Nanobody substitutions against a putative pterin-4-alpha-carbinolamine dehydratase from Ulvibacterium

Target (possibly one domain of the protein): MEKLSERTITERLEKFERWQYKDGAIEANFTFKDFREAFSMMTHIAFECEAHNHHPDWTNVYNSLKIRLNTHDAGGVTEKDFQLAHSIEEIIL

Starting nanobody (numbered sequentially along the chain): QVQLQESGGGLVQAGGSLRLSCAASGSILMITRWDWDRQAPGKQRELVATINVIGHTKYADSVKGRFTISRDNAKNTVYLQMNSLKPEDTAVYYCNARIFLPGGKAGNYWGQGTQVTVSS

Computed backbone of the complex, before any changes:
């Protein structure tokens, strides 16, 4: 899996309004009603991660969830990262 | 095999109400998202309503305030309550769902559709 150029990443992100390119990853921040909603959503996102065989670097603080995606073996952002980001957007709404 | 089956469609006068149901059957681990779409003759299919695993919903502008999506996780069933129906709501309504099977494989599944006809 080849890493994408920064130009390609920027162009792809035009369709992902909640995501930005930062420090070698694509990143989004989500806010939920409370911790229960955030953690429940993380649990369901985890099933998508397993289905993709691709896993984020993510941080949850109370109702806030930051998700960072890159492809460690490629040393950057790949198509796998965008495929997972799309699936995450589909279930978060 | 997983199957989705819609029910509750029919003929109704403008201003009336209908409640659609869609039940998923088969070996299912989890459903993370339900959608109702509709397609009128000669038109493109459009998303009508969606509900995710934590109960958040979104609606097409054309149905906001009139339609309500809800679900029953114990029955693997989604509902669409359609109030104040208009002739322009006439369409085939489809449910679809993002479903995880035992073993963790995921897919998107569609029902065959149910006809809703709203007369003047």

Every structure and effect described here is a computed prediction, and none has been confirmed by experiment.

1. What do L29W, N52V, K58H and R98Y together do to the starting nanobody? Prediction: This mutant is expected to be a much weaker binder, and it has no reliable docked structure. In the starting design, Leu29 in CDR1 rests on the target's Phe47, and Arg98 in CDR3 forms a salt bridge with the target's Glu48. In CDR2, Asn52 hydrogen-bonds to the target backbone at Ile91 and Ile92, and both it and Lys58 lie against the target's Leu93. Valine has no polar side chain and tyrosine no positive charge, so either could be costly. The starting design remains the current lead.

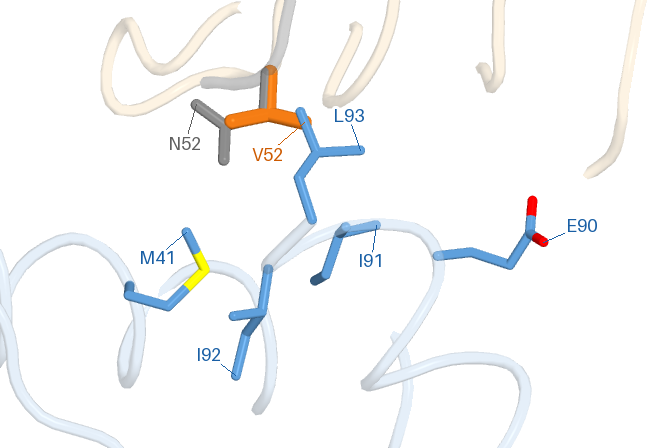
N52V near target Glu90 to Leu93, with the mutant laid onto the earlier pose (old side chain gray, new one orange, target residues blue). Each close-up shows one of several predicted models, with close polar atoms joined by dashes; the description keeps to bonds found in a majority of the models.

2. How does the current lead respond to T50E, N52R, I54V and G104A? Prediction: These substitutions are predicted to impair binding severely, leaving the pose uncertain. The binder's Thr50 and Asn52 both meet target Leu93, and Ile54 in CDR2 contacts the target's Phe32, Glu37 and Met41. Gly104 in CDR3 has no stable contact. Putting two charges beside a leucine and shortening Ile54 could each spoil the fit.

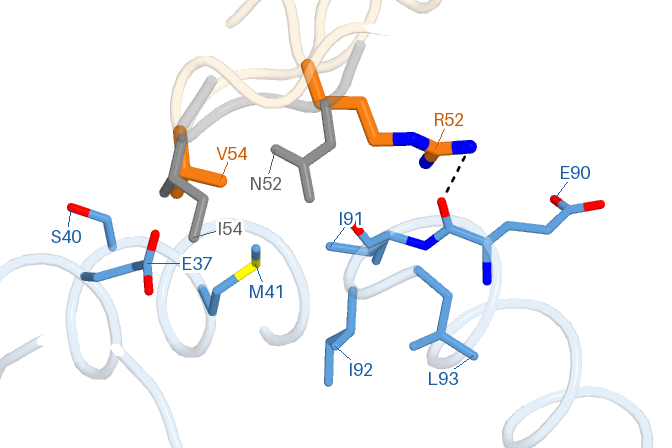
I54V and N52R with target Glu37, Ser40, Met41 and Glu90 to Leu93.

3. What happens with R33K, I54N, R98K and F100M? Prediction: The set is expected to reduce affinity sharply, and no dependable complex emerges. The binder's Arg33 in CDR1 normally hydrogen-bonds to the backbone of target Glu90, while Phe100 in CDR3 covers target Phe47 and Glu48. Lysine keeps arginine's charge but lacks its broad hydrogen-bonding group, methionine gives up the aromatic ring, and asparagine makes position 54 polar. Their separate costs are unknown.

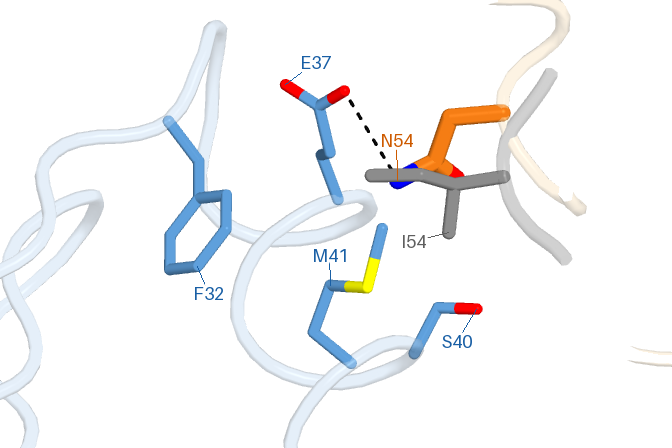
I54N with target Phe32, Glu37, Ser40 and Met41.

4. What is the effect of L29M with R98H? Prediction: The mutant is a far poorer predicted binder and cannot be placed on the target with confidence. Methionine keeps the hydrophobic character that suits target Phe47, but histidine is shorter than arginine and mostly uncharged. Losing the salt bridge to target Glu48 is a plausible cause, although the two substitutions are not separated.

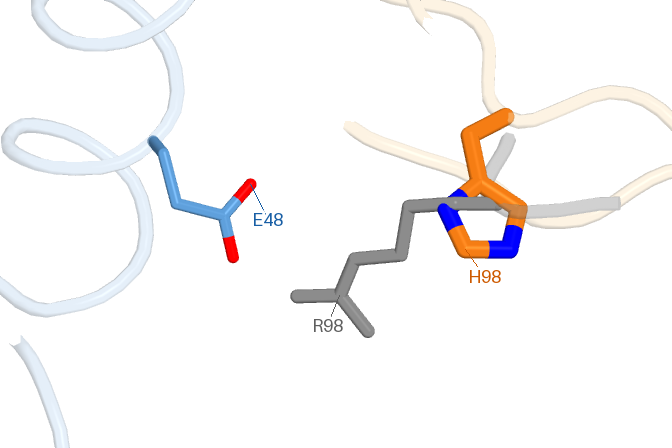
R98H beside target Glu48.

5. How does the pair T32S and A106P fare? Prediction: It is predicted to improve binding. In CDR1, the binder's Thr32 leans on target His44, and serine keeps that contact while adding a hydrogen bond. In CDR3, Ala106 only grazes target Ala51, whereas proline sits against it. Dropping a methyl group may free the hydroxyl to turn toward the histidine, and proline may steady its loop. Either could account for the gain, and both carry forward in the current lead.

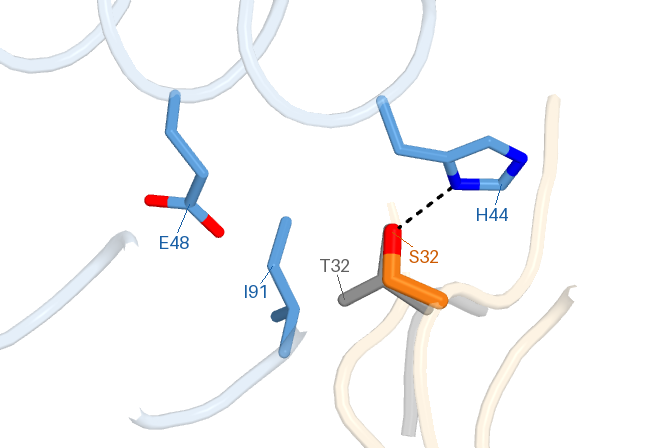
T32S with target His44, Glu48 and Ile91.

6. What does I54Y do on its own? Prediction: It is predicted to be highly damaging. Tyrosine keeps the contacts with target Glu37 and Met41, reaches Ser40 and hydrogen-bonds to the Glu37 backbone. However, it gives up isoleucine's contact with target Phe32, and the binder's Arg33 loses its hydrogen bond to the target's Glu90 backbone. The large ring probably fits poorly enough to shift the binder, outweighing its new bond.

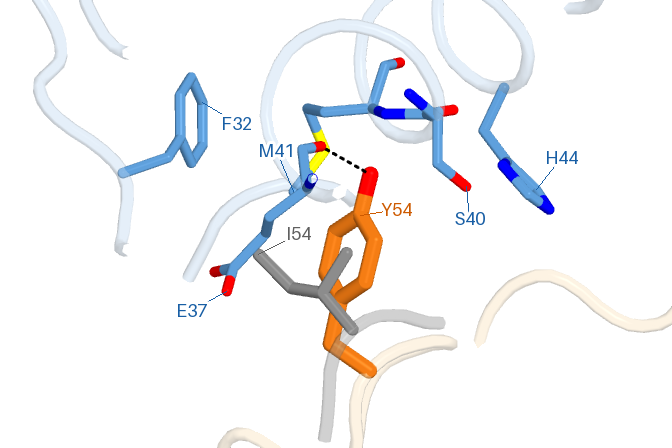
I54Y with target Phe32, Glu37, Ser40, Met41 and His44.

7. What follows from G104E alone? Prediction: The substitution is expected to reduce affinity greatly. The binder's Gly104 just brushes target Phe47, and glutamate finds no lasting partner. Elsewhere, the salt bridge that Arg33 makes with target Glu90 in the current lead disappears. The local contacts do not explain so large an effect, though CDR3 may need glycine's flexibility, or the added charge may be unwelcome near an acidic surface.

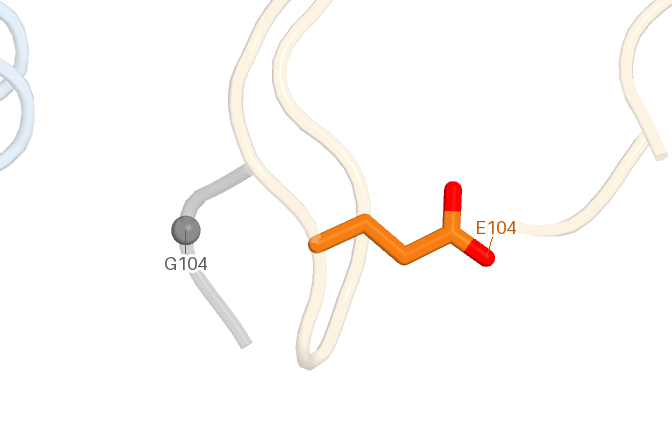
G104E, with the old binder laid onto the new pose and no target residue close enough to be drawn.

8. How does the single substitution N52Y affect the current lead? Prediction: The mutant is expected to be a far weaker binder, with no trustworthy pose. Asparagine's compact amide bonds to the target backbone at Ile91 and Ile92 while lying against Leu93. Tyrosine holds its polar group much farther out on a bulky ring, so it probably cannot reproduce that close fit.

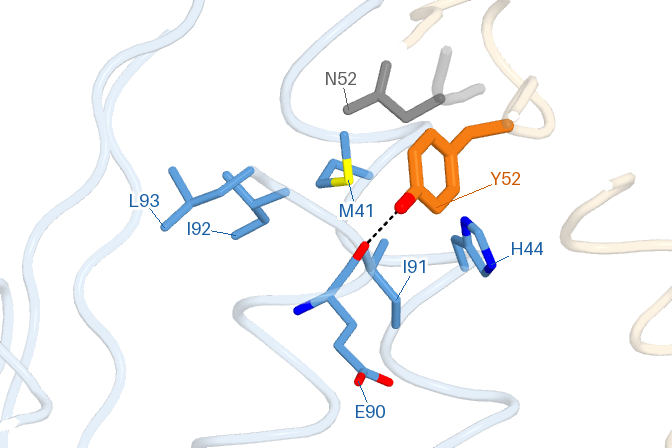
N52Y with target Met41, His44 and Glu90 to Leu93.

9. What comes of combining L29M, R33E, F100W and G104Q? Prediction: The combination is predicted to impair binding heavily, and its placement is unresolved. R33E puts a negative charge where the binder had both a salt bridge and a backbone hydrogen bond to target Glu90, so repulsion is a likely contributor. The other substitutions alter residues that touch target Phe47, and they may add to the harm.

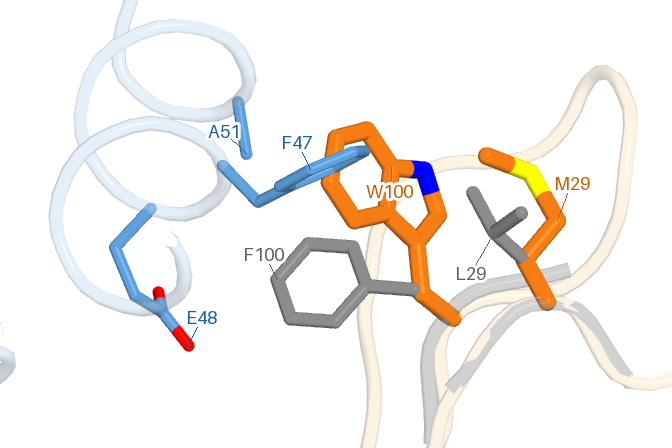
F100W and L29M near target Phe47, Glu48 and Ala51, with the mutant laid onto the earlier pose.

10. Where do I31S, V53I, I54F and H56Y leave the design? Prediction: They make it a much poorer predicted binder. Binder position 31 stays at the fringe of target His44. In CDR2, Ile53 adds target Met41 to valine's His44 contact, and Tyr56 hydrogen-bonds to target Glu37, which histidine only skimmed. But Phe54 trades target Phe32 for Ser40, and the binder's Arg33 and Asn52 lose their bonds to the target backbone at Glu90 and Ile91, respectively. The resemblance to I54Y suggests that a ring at position 54 is part of the trouble.

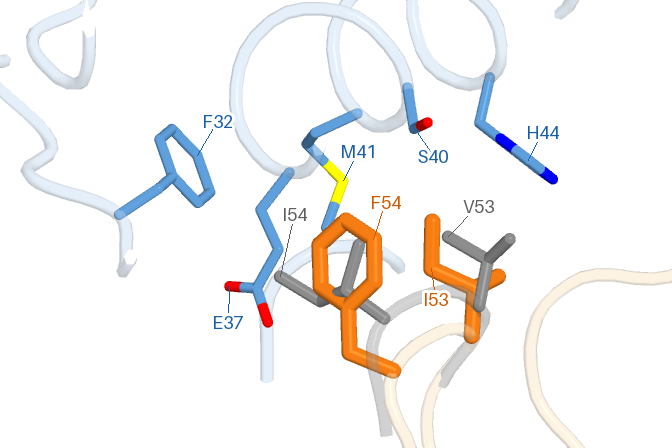
I54F and V53I with target Phe32, Glu37, Ser40, Met41 and His44.

11. What do S32T, N52R, R98K and G104I do together? Prediction: They are expected to reduce affinity steeply, and the complex becomes too uncertain to interpret. The binder's Ser32, which bonds to target His44, reverts to threonine. The set also replaces the backbone-binding Asn52, the salt-bridging Arg98 and the flexible Gly104. Single substitutions at 52 and 104 have already proved costly, so the reversion need not be the cause.

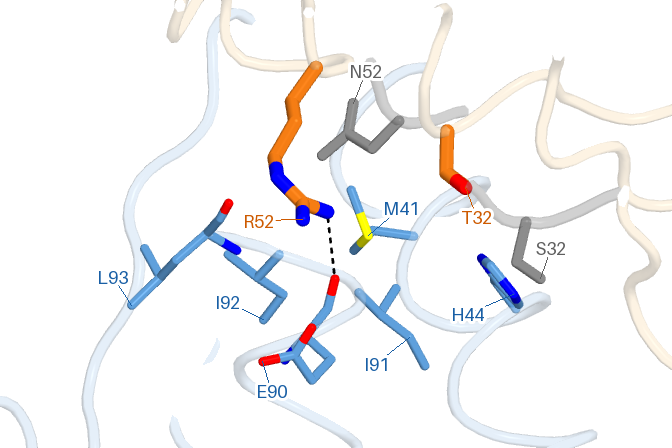
N52R and S32T with target Met41, His44 and Glu90 to Leu93.

12. What is the result of V53P alone? Prediction: It is predicted to be advantageous. Proline keeps valine's contact with target His44 and also meets target Ile91, while the binder's neighboring Ile54 gains a contact with target Ser40. The compact ring may hold CDR2 in a shape that suits these target helices. Pro53 joins the current lead.

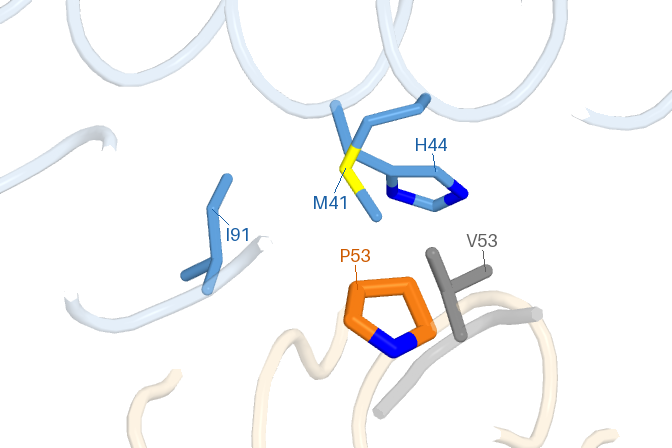
V53P with target Met41, His44 and Ile91.

13. How do W34M, G55N, H56R and K58R change the picture? Prediction: Together they are expected to enhance affinity. Binder positions 34 and 55 make no persistent target contact before or after. His56 in the current lead bonds to target Glu37, whereas Arg56 bonds to the target backbone at Thr31, Ile92 and Leu93 and lies against Phe32 and Leu93. Arg58 keeps lysine's contact with target Leu93 and adds a bond to its backbone. Elsewhere in the binder, Ser32 regains its bond to target His44 and Pro53 meets target Met41, though Ile54 leaves target Ser40. Both arginines approach the target's positive Arg18, but their backbone bonds seem to outweigh any repulsion. All four substitutions enter the current lead.

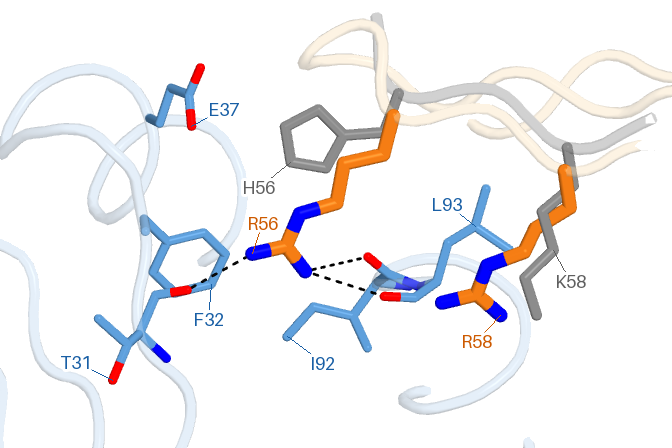
H56R and K58R with target Thr31, Phe32, Glu37, Ile92 and Leu93.

14. What happens when L29A accompanies N52K? Prediction: The pair is predicted to be severely damaging. Alanine scarcely reaches target Phe47, which leucine covered. Lys52 bonds to the target backbone at Glu90 instead of Ile91 and Ile92, and no longer rests on Leu93. Although the binder's Pro53 picks up target Ile91, Ser32 loses its bond to target His44, and Arg33 loses both its hydrogen bond and its salt bridge to target Glu90. The longer lysine may be displacing Arg33 from its partner.

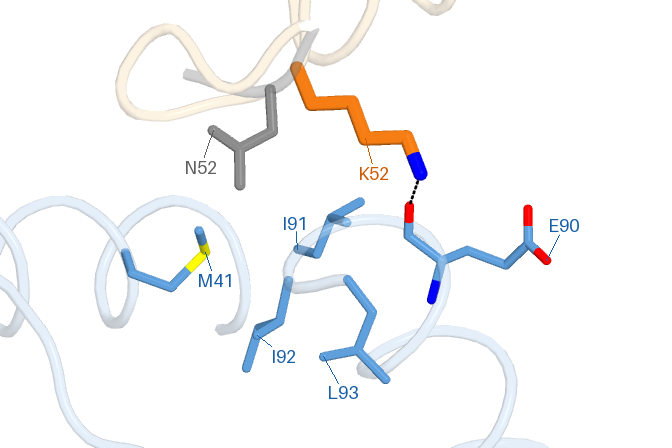
N52K with target Met41 and Glu90 to Leu93.

15. What does R56N do by itself? Prediction: The mutant is expected to be a weaker binder. Asparagine makes only glancing contact with target Ile92 and Leu93, giving up arginine's backbone bonds and its contact with target Phe32. The binder's Ser32 and Pro53 also lose their hold on target His44 and Met41, respectively. Removing the charge near target Arg18 does not compensate, which suggests that arginine's reach and hydrogen bonding matter more. The current lead keeps Arg56.

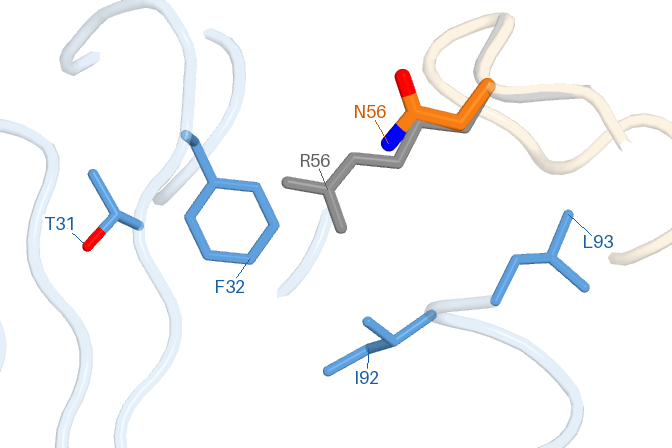
R56N with target Thr31, Phe32, Ile92 and Leu93.

16. How does the current lead take S32F with I54L? Prediction: These substitutions are predicted to impair binding greatly, and no convincing pose is found. Phenylalanine at binder position 32 cannot make serine's hydrogen bond to target His44 and needs much more room. Leucine branches differently from isoleucine, which could upset the fit against the target's Phe32, Glu37 and Met41. Either change may be responsible.

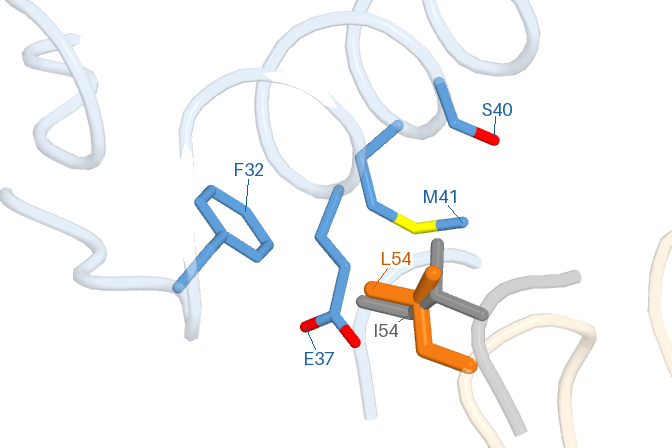
I54L with target Phe32, Glu37, Ser40 and Met41.

17. What is the outcome of S32R with R98Y? Prediction: This is a far poorer predicted binder. Arg32 gives up serine's bond to target His44, contacts target Ile91 and takes over the salt bridge to target Glu48, while Tyr98 makes no consistent contact. The binder's Pro53 and Pro106 also come away from target Met41 and Ala51, respectively. A bridge to Glu48 is apparently not enough when it comes from another position and the surrounding fit loosens.

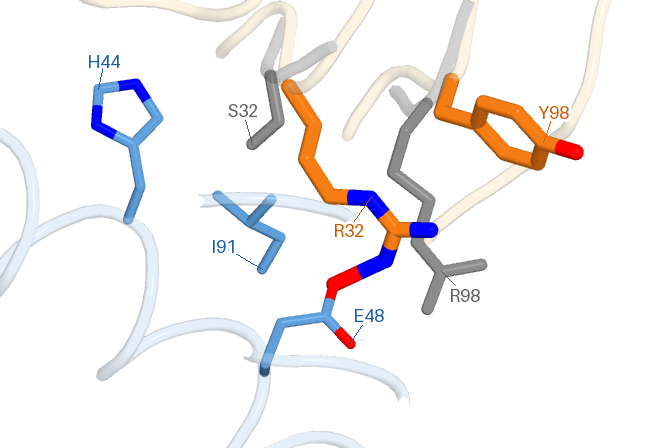
S32R and R98Y with target His44, Glu48 and Ile91.

18. What do S32G, I54V, R98F and F100Y do in combination? Prediction: They are expected to reduce affinity by a wide margin. Gly32 has no hydroxyl to bond with target His44, and Val54 keeps target Glu37 and Met41 but misses target Phe32. Phe98 hardly meets target Glu48, where arginine formed a salt bridge. Tyr100 stays on target Phe47 and gains a hydrogen bond to Glu48, but this apparently cannot offset the losses, which include the binder's Arg33 bond to the target's Glu90 backbone.

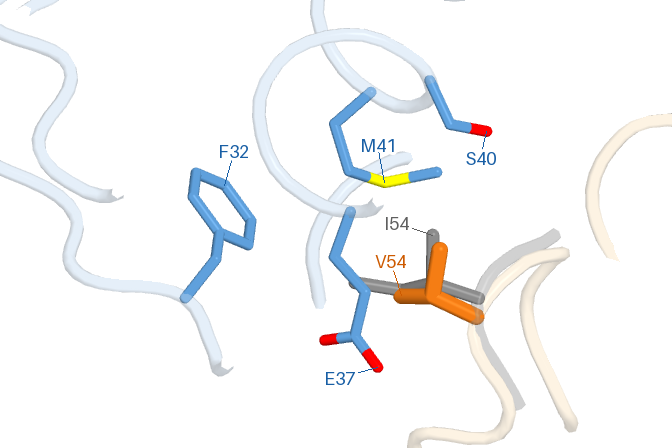
I54V with target Phe32, Glu37, Ser40 and Met41.

The best design overall is mutant 13, which carries T32S, W34M, V53P, G55N, H56R, K58R and A106P. It has a confidently modelled interface and is expected to be a much stronger binder than the starting nanobody.

Final sequence: QVQLQESGGGLVQAGGSLRLSCAASGSILMISRMDWDRQAPGKQRELVATINPINRTRYADSVKGRFTISRDNAKNTVYLQMNSLKPEDTAVYYCNARIFLPGGKPGNYWGQGTQVTVSS

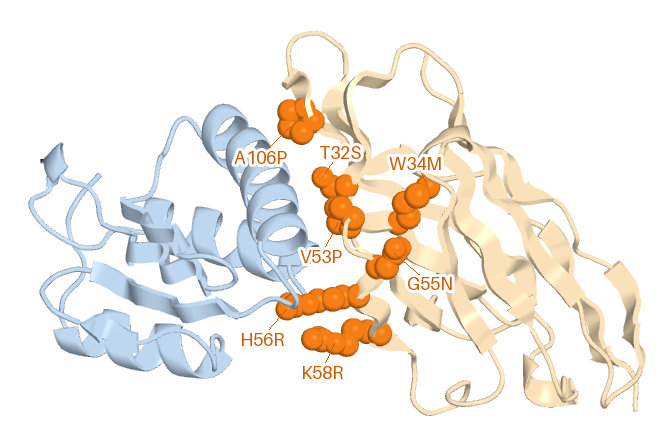
The whole final complex, with the target pale blue, the binder pale orange and the side chains that differ from the start shown as orange spheres.

The predictions favor a binder that hydrogen-bonds to the target backbone from Glu90 to Leu93. The binder's compact Asn52 and the long arginines at 33, 56 and 58 supply these bonds, and Arg33 also pairs with the Glu90 side chain. Along the target helix running from Glu37 to Ala51, the favored binder has a small hydroxyl at 32 for His44, proline at 53 against Met41 and His44, and isoleucine at 54, which also reaches the target's Phe32. Its Leu29, Met30 and Phe100 give hydrophobic cover to target Phe47, Arg98 pairs with target Glu48, and Pro106 meets target Ala51.

Single substitutions give the clearest guidance: the predictions favor Pro53 and argue against tyrosine at 52 or 54, glutamate at 104 and shortening Arg56 to asparagine. Mutants that replace Arg33 or Arg98, or put a large side chain at 32, also fare badly, though always alongside other changes. Above all, the predictions disfavor gaining a new contact at the expense of the existing bonds to the target backbone.